Q: What surface does this binder cover? The target is an FCP1 homology domain-containing protein from Nitrospirota, and the design is an 83-residue minibinder.

Target: MKTVPILFHDIDGVLFGDYAGEFQLRPGVKSWLAWAHEHFELVWLTSWESERIKTLLKVLYCEKFRPDEDPPVFHHANWTKLENKVAWVQQAVQKLNGREWFWIDDDIGKFEPEIEAAGIPLTRCIQANPAGQDELTVIQSVLARRLAGLGTNVDGPEKDRAA

Starting binder: SGKYLDRFTDAQKDRFFSLLLRLVRDDEDEDAARRFRELLQAVLGEYAGSSEAWEDILRNMFPGIDEDSFQEMMNILEAFFGN

Predicted starting complex, target first:
Amino acid sequence: MKTVPILFHDIDGVLFGDYAGEFQLRPGVKSWLAWAHEHFELVWLTSWESERIKTLLKVLYCEKFRPDEDPPVFHHANWTKLENKVAWVQQAVQKLNGREWFWIDDDIGKFEPEIEAAGIPLTRCIQANPAGQDELTVIQSVLARRLAGLGTNVDGPEKDRAA
Amino acid sequence: SGKYLDRFTDAQKDRFFSLLLRLVRDDEDEDAARRFRELLQAVLGEYAGSSEAWEDILRNMFPGIDEDSFQEMMNILEAFFGN
């Protein structure tokens, strides 16, 4: 089993955005999910108690992203069983034992005081612009950069000299 | 390649997918329901309310979907176009 970082992924303001006069799915979701599952273990955050979250994720994953692939296995966490989403992330991160992680959410700025009080490093939190049409492309670039930095920080200062 | 799904352009398929997910997320989303109805009318005309057409579209768009999820999507469409 690989030790890829965990990505805590919100749904609403991340996969959907309010652009071009409509709240709608951002372009490039399929491409984004294919890339994200290649580099992370995704944990979907939800406030829903209904079976609708299961159907939404199954529909999201059941459409073929590449020919001949099974849908990726998905995980989700309902944070409403705790006080709030920040408390849930704090507890989850404590259990990672140093495993790398990131958190994407359109409400990072709203939660910033709570995140800081919880001791969660803001450098691991990625603010999604709720109004950005191409925001998934921006997030992918940010995360790709962060992943490259992990490789540099872990073992290989000399690996960058070859690039 | 579905008989009814083939009437959609790629952009219209993306539109269908986006609106369907909004309605799976929230079946009381009246804006999504209105836009979805408009899309189906534009592409399917008299077949927009046809459960045969909906089934063809869903089966061919989501070939690996489980039966419970398929039925939930059909129920959503029936709520907006049914008698």
């Amino acid at each position: 089993m690989k030790t890829v970082p965990i990505l805590f992924h919100d749904i609403d303001g991340v996969l959907f955005g309010d652009y071009a006069g409509e709240f709608q799915l951002r372009p490039g979701v399929k491409s984004w999910l294919a890339w994200a599952h290649e580099h992370f273990e995704l944990v979907w955050l939800t406030s829903w108690e209904s079976e609708r979250i299961k159907t939404l994720l199954k529909v999201l994953y059941c459409e073929k992203f590449r020919p001949d692939e099974d849908p990726p296995v998905f995980h989700h966490a309902n944070w409403t069983k705790l006080e709030n989403k920040v408390a849930w992330v704090q507890q989850a991160v404590q259990k990672l034992n140093g495993r790398e992680w990131f958190w994407i959410d359109d409400d990072i700025g709203k939660f910033e005081p709570e995140i800081e009080a919880a001791g969660i490093p803001l450098t691991r939190c990625i603010q999604a612009n709720p109004a950005g049409q191409d925001e998934l492309t921006v997030i992918q670039s940010v995360l790709a950069r962060r992943l490259a930095g992990l490789g540099t920080n872990v073992d290989g200062p000399e690996k960058d000299r070859a690039a | 390649s579905g008989k009814y799904l083939d009437r959609f352009t790629d952009a219209q398929k993306d539109r269908f997918f986006s609106l369907l997910l909004r309605l799976v997320r929230d079946d009381e989303d009246e804006d999504a329901a209105r836009r979805f109805r408009e899309l189906l009318q534009a592409v399917l005309g008299e077949y927009a309310g046809s459960s045969e057409a909906w089934e063809d579209i869903l089966r061919n768009m989501f070939p690996g979907i489980d039966e419970d999820s398929f039925q939930e999507m059909m129920n959503i469409l029936e709520a907006f176009f049914g008698n």

A: It covers a helical face of the target from Arg52 to Leu60, the strand residues Phe16, Glu22, Phe23 and Leu25, and the loop residues Asp12 and Trp48. All structures and outcomes here are computed, not measured. Each round makes one substitution in the parent, the best design so far.

Q: Does glycine in place of Arg35 make the binder stickier?

A: No, it is predicted to be less sticky. Arg35, in the binder's second helix, lies against the target's Glu22 and forms a salt bridge with it. Glycine keeps no lasting contact and may also loosen the helix.

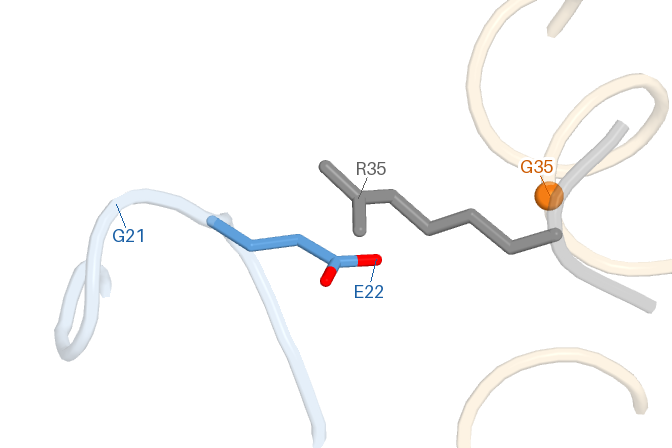
Glycine in place of Arg35 near target Gly21 and Glu22, with the old side chain gray, the new residue orange and the target blue. Only one of the repeated predictions is pictured each time, with dashes for its possible hydrogen bonds; the description keeps to bonds found in a majority of the models.

Q: Should tyrosine in place of Arg15 keep, gain or lose binding?

A: It is expected to keep it. This first-helix position trades a salt bridge with the target's Glu22 for a hydrogen bond and packing there, apparently an even exchange, although binder Asp66 stops resting against target Lys58. A tie leaves the parent unchanged.

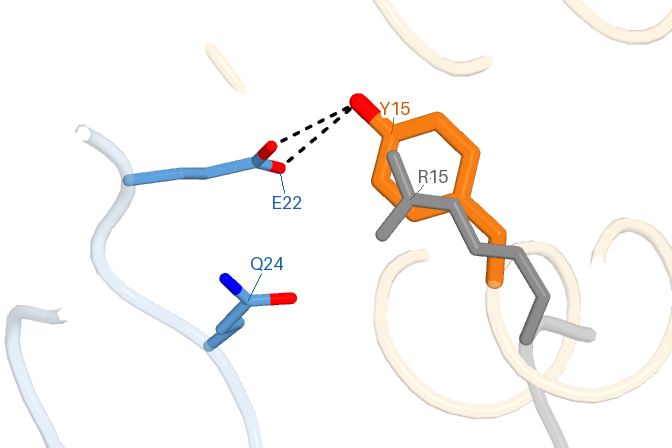
Tyrosine in place of Arg15, with target Glu22 and Gln24.

Q: What is the expected affinity change with glutamate in place of Asp27?

A: None to speak of, so Asp27 stays. This loop aspartate forms a salt bridge with the target's Arg52, which glutamate only grazes. Keeping a negative charge nearby may be enough.

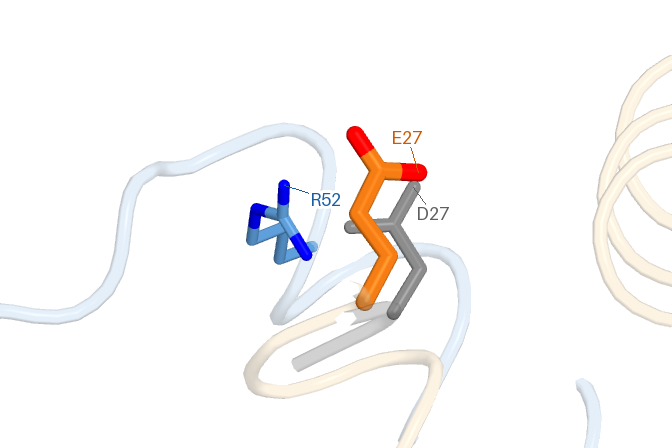
Glutamate in place of Asp27, with target Arg52.

Q: Would phenylalanine in place of Leu21 mature affinity?

A: No, it erodes predicted affinity. From the first helix, Leu21 nestles among the target's Leu25, Leu56, Val59 and Leu60. The ring gains Thr55 but leaves Leu25 and Leu60, and binder Arg25 loses target Phe23, suggesting a poorer fit.

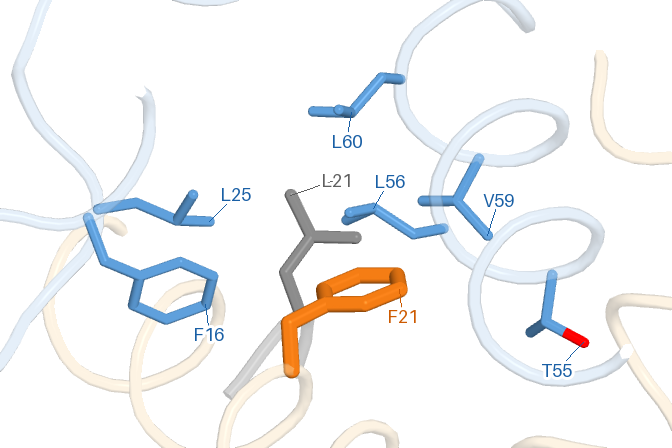
Phenylalanine in place of Leu21, with target Leu25, Thr55, Leu56, Val59 and Leu60.

Q: Is the binder stickier with histidine in place of Arg22?

A: No, it is predicted to be far less sticky. Arg22, also in the first helix, lies against the target's Phe16 and Phe23, pairs with Glu22 and hydrogen-bonds to the Phe23 backbone. The variant cannot be placed reliably on the target; histidine probably lacks the reach and charge for those jobs.

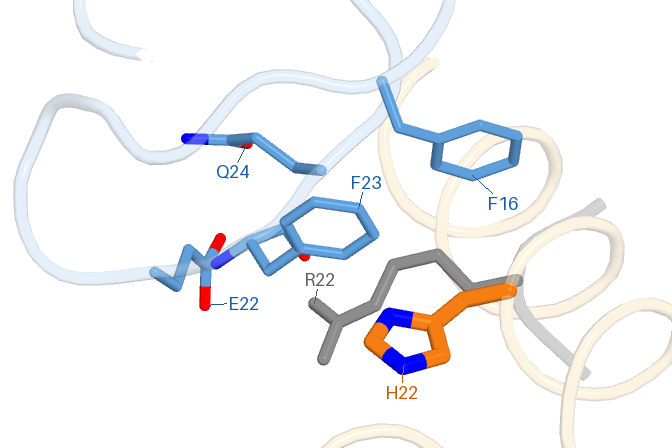
Histidine in place of Arg22, with target Phe16, Glu22 and Phe23.

Q: Does phenylalanine in place of Glu72 keep, gain or lose binding?

A: It is predicted to gain, and becomes the parent. Glu72, in the fourth helix, has a salt bridge to the target's Arg52 and a hydrogen bond to Thr55. The ring instead lies across Glu51, Arg52 and Thr55, while binder Val24 gains contact with Arg52. Covering the carbon-rich parts of these polar side chains seems worth more than the lost bonds.

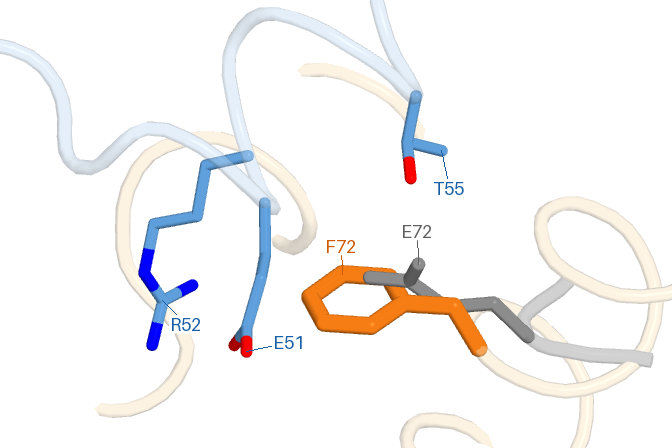
Phenylalanine in place of Glu72, with target Glu51, Arg52 and Thr55.

Q: What affinity change is expected from tryptophan in place of Phe62?

A: Essentially none, and the parent stands. Either ring at this loop position touches the target's Val59 and Cys62, so the larger one finds no new partner.

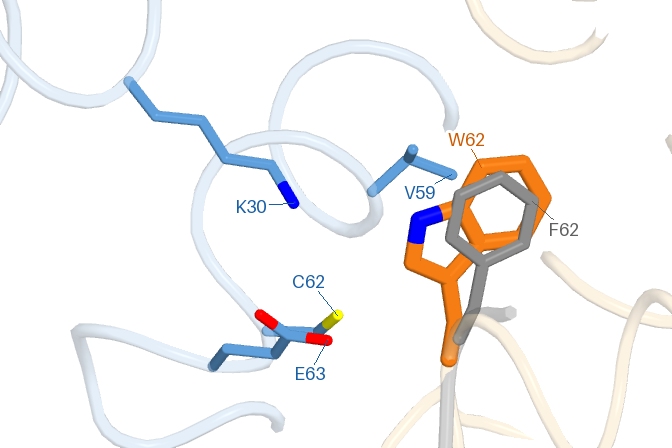
Tryptophan in place of Phe62, with target Val59 and Cys62.

Q: Would tryptophan in place of Leu21 count as affinity-maturing?

A: No, predicted affinity falls sharply. Leucine sits against the target's Leu56, Val59 and Leu60 in this parent, whereas tryptophan yields no trustworthy bound arrangement. It is plausibly too bulky for the site.

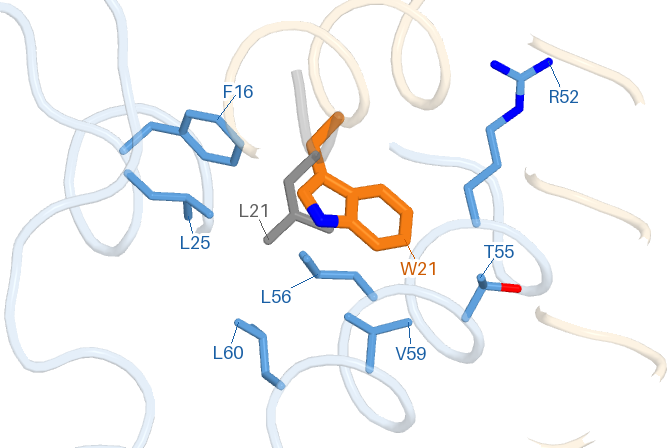
Tryptophan in place of Leu21, with target Leu56, Val59 and Leu60.

Q: Does tyrosine in place of Ser69 make the binder stickier?

A: No, it is modelled as less sticky. Ser69, in the fourth helix, only brushes the target's Thr55 and Lys58. Tyrosine presses against both and Lys54, while binder Asp66 loses its packing with Lys58. Crowding is possible, but the contacts do not clearly explain the decline.

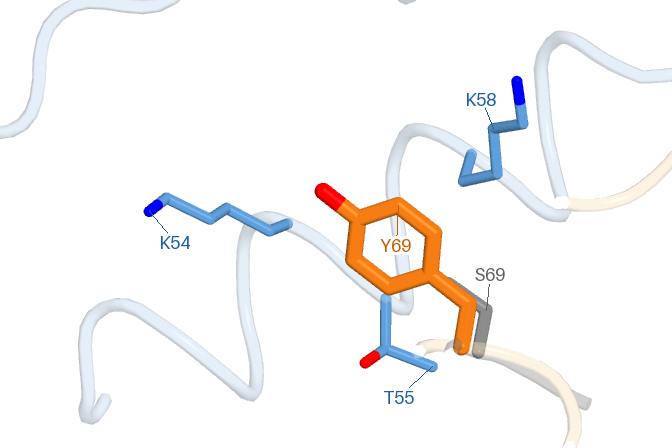
Tyrosine in place of Ser69, with target Lys54, Thr55 and Lys58.

Q: Is binding kept, gained or lost with tyrosine in place of Ile65?

A: A loss is predicted. This loop isoleucine rests on the target's Lys58 and Val59. Tyrosine keeps both, hydrogen-bonds to their backbones and reaches Cys62, but binder Val24 loses target Arg52. Accommodating the ring may shift the binder unfavorably.

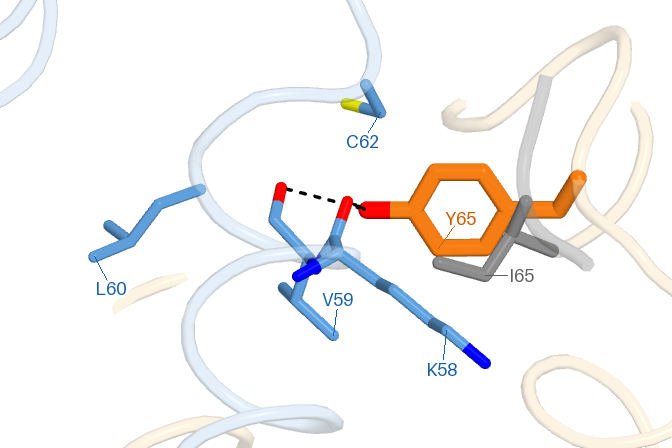
Tyrosine in place of Ile65, with target Lys58, Val59 and Cys62.

Q: What is the expected affinity change with glutamine in place of Asp27?

A: A decrease. The salt bridge to the target's Arg52 dwindles to a glancing touch, and binder Val24 also loses Arg52. Since similarly sized glutamate is tolerated in an earlier round, the missing charge is the likelier cause.

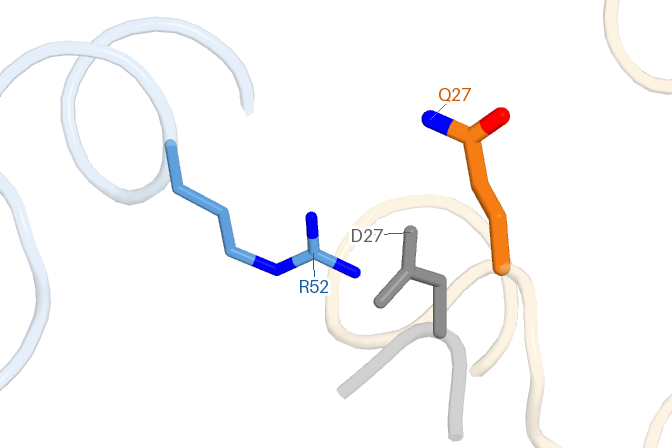
Glutamine in place of Asp27, with target Arg52.

Q: Would isoleucine in place of Arg22 mature affinity?

A: No, it erodes computed affinity. Isoleucine still meets the target's Phe16 and Phe23 but offers neither the Glu22 salt bridge nor the hydrogen bond to the Phe23 backbone. Binder Arg35 picks up a bond to that backbone, apparently without making up the difference.

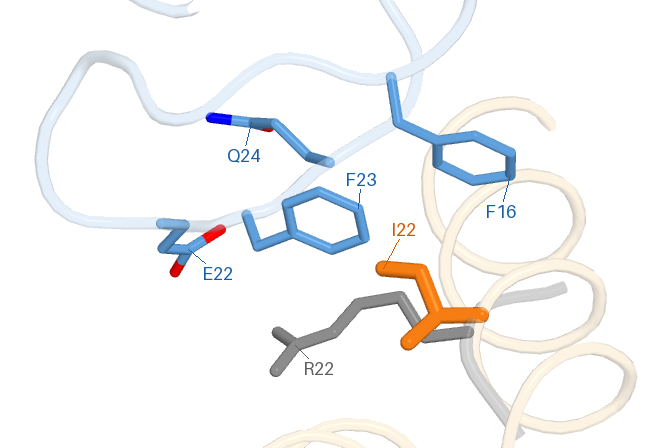
Isoleucine in place of Arg22, with target Phe16, Glu22 and Phe23.

Q: Does glutamate in place of Phe17 make the binder stickier?

A: Yes, it is predicted to be stickier, and it joins Phe72 in the parent. Phe17, in the first helix, contacts the target's Leu25, Val59 and Leu60. Glutamate retains Val59 and forms a salt bridge with Lys30, which seems to outweigh the lost hydrophobic contact.

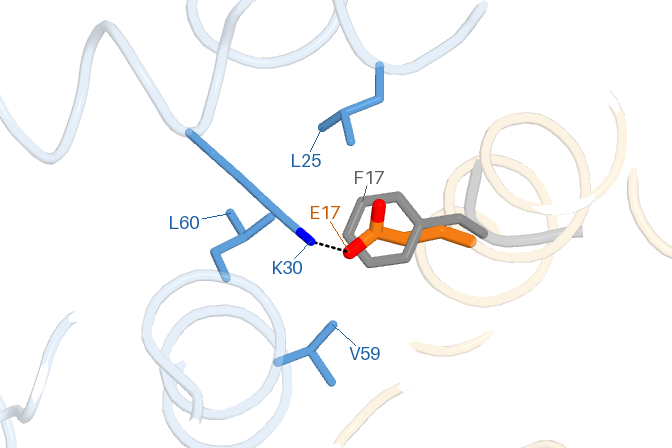
Glutamate in place of Phe17, with target Leu25, Lys30, Val59 and Leu60.

Q: Should serine in place of Gly2 keep, gain or lose binding?

A: It is expected to keep it. Neither residue makes lasting contact with the target from this terminal loop, and the parent retains glycine.

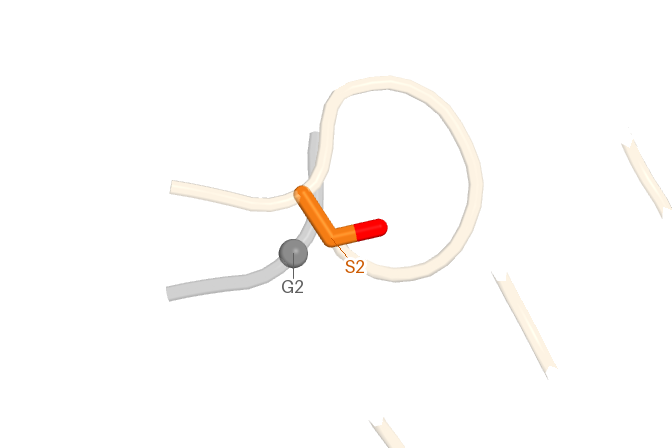
Serine in place of Gly2, with no target residue close enough to draw.

Q: What affinity change is expected from serine in place of Asp27?

A: A decrease. Serine hardly reaches the target's Arg52, and the salt bridge disappears. As with glutamine, losing the negative charge appears to be the cost.

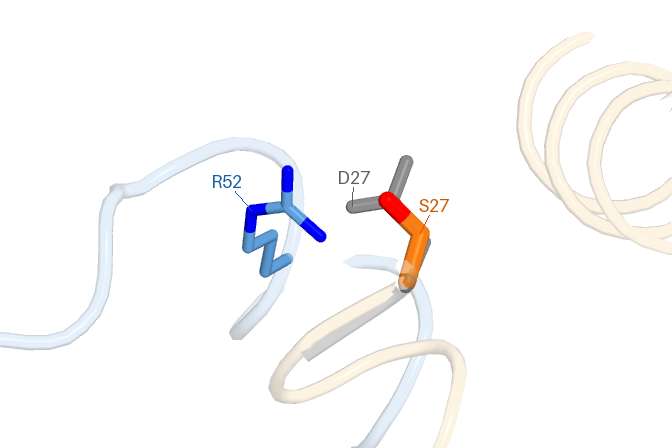
Serine in place of Asp27, with target Arg52.

Q: Would tryptophan in place of Phe62 mature affinity in the current parent?

A: Yes, predicted affinity rises, and it is carried forward. Here Phe62 touches only the target's Val59, and tryptophan adds Cys62. In the earlier round, phenylalanine already reaches both. The two parents differ only at position 17, so Glu17 may alter the local fit enough to make the larger ring useful.

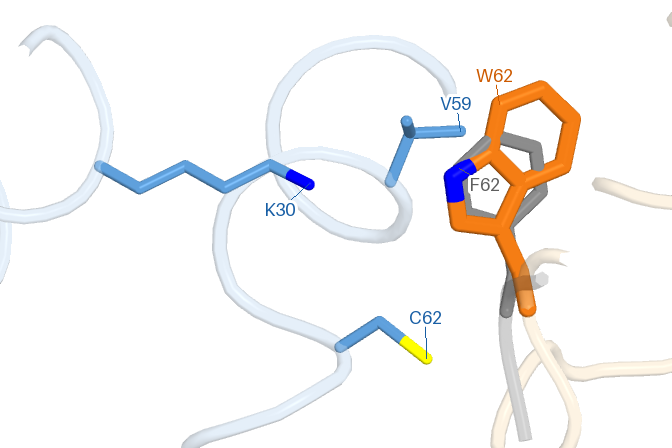
Tryptophan in place of Phe62, with target Lys30, Val59 and Cys62.

Q: Is the binder stickier with histidine in place of Leu21?

A: No, it is predicted to be far less sticky. Histidine keeps the target's Leu56 and gains Leu25 but loses Phe16, Val59 and Leu60. Neighbors shift too: binder Ser18 moves its hydrogen bond from the target's Leu25 backbone to Gln24, and binder Glu17 and Arg22 lose target Val59 and Phe16, respectively. A polar ring probably suits this greasy patch poorly.

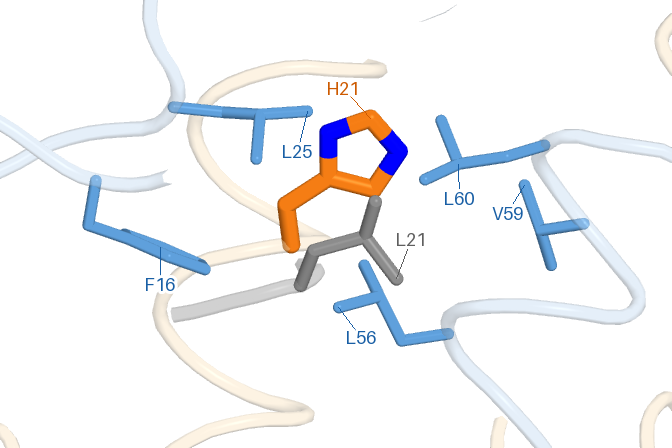
Histidine in place of Leu21, with target Phe16, Leu25, Leu56, Val59 and Leu60.

Q: Which design is best overall?

A: The one with glutamate in place of Phe17, tryptophan in place of Phe62 and phenylalanine in place of Glu72. Its predicted binding is far better than the starting design's, and its interface is modelled with confidence.

Final binder: SGKYLDRFTDAQKDRFESLLLRLVRDDEDEDAARRFRELLQAVLGEYAGSSEAWEDILRNMWPGIDEDSFQFMMNILEAFFGN

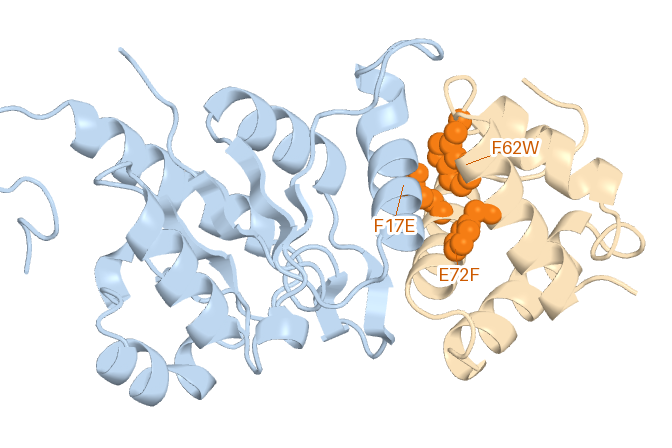
The final complex, with the target pale blue, the binder pale orange and the side chains of binder Glu17, Trp62 and Phe72 as orange spheres.

Q: What does this target want from a binder?

A: The predictions favor a hydrophobic center bordered by matched charges. At binder position 21, leucine suits the patch around the target's Leu56, Val59 and Leu60 better than any ring tried. Arginine is favored at 22, combining packing, a backbone hydrogen bond and a salt bridge to target Glu22, which binder Arg35 also engages. Acidic side chains are favored at 17, facing target Lys30, and at 27, facing target Arg52.

Aromatic residues help selectively: phenylalanine at 72 over the target's Glu51, Arg52 and Thr55, and, with Glu17 present, tryptophan at 62 against target Val59 and Cys62. The predictions disfavor bulky or polar rings at 21, histidine or isoleucine at 22, neutral residues at 27 and glycine at 35, as well as tyrosine at 65 or 69, even though it touches more of the target.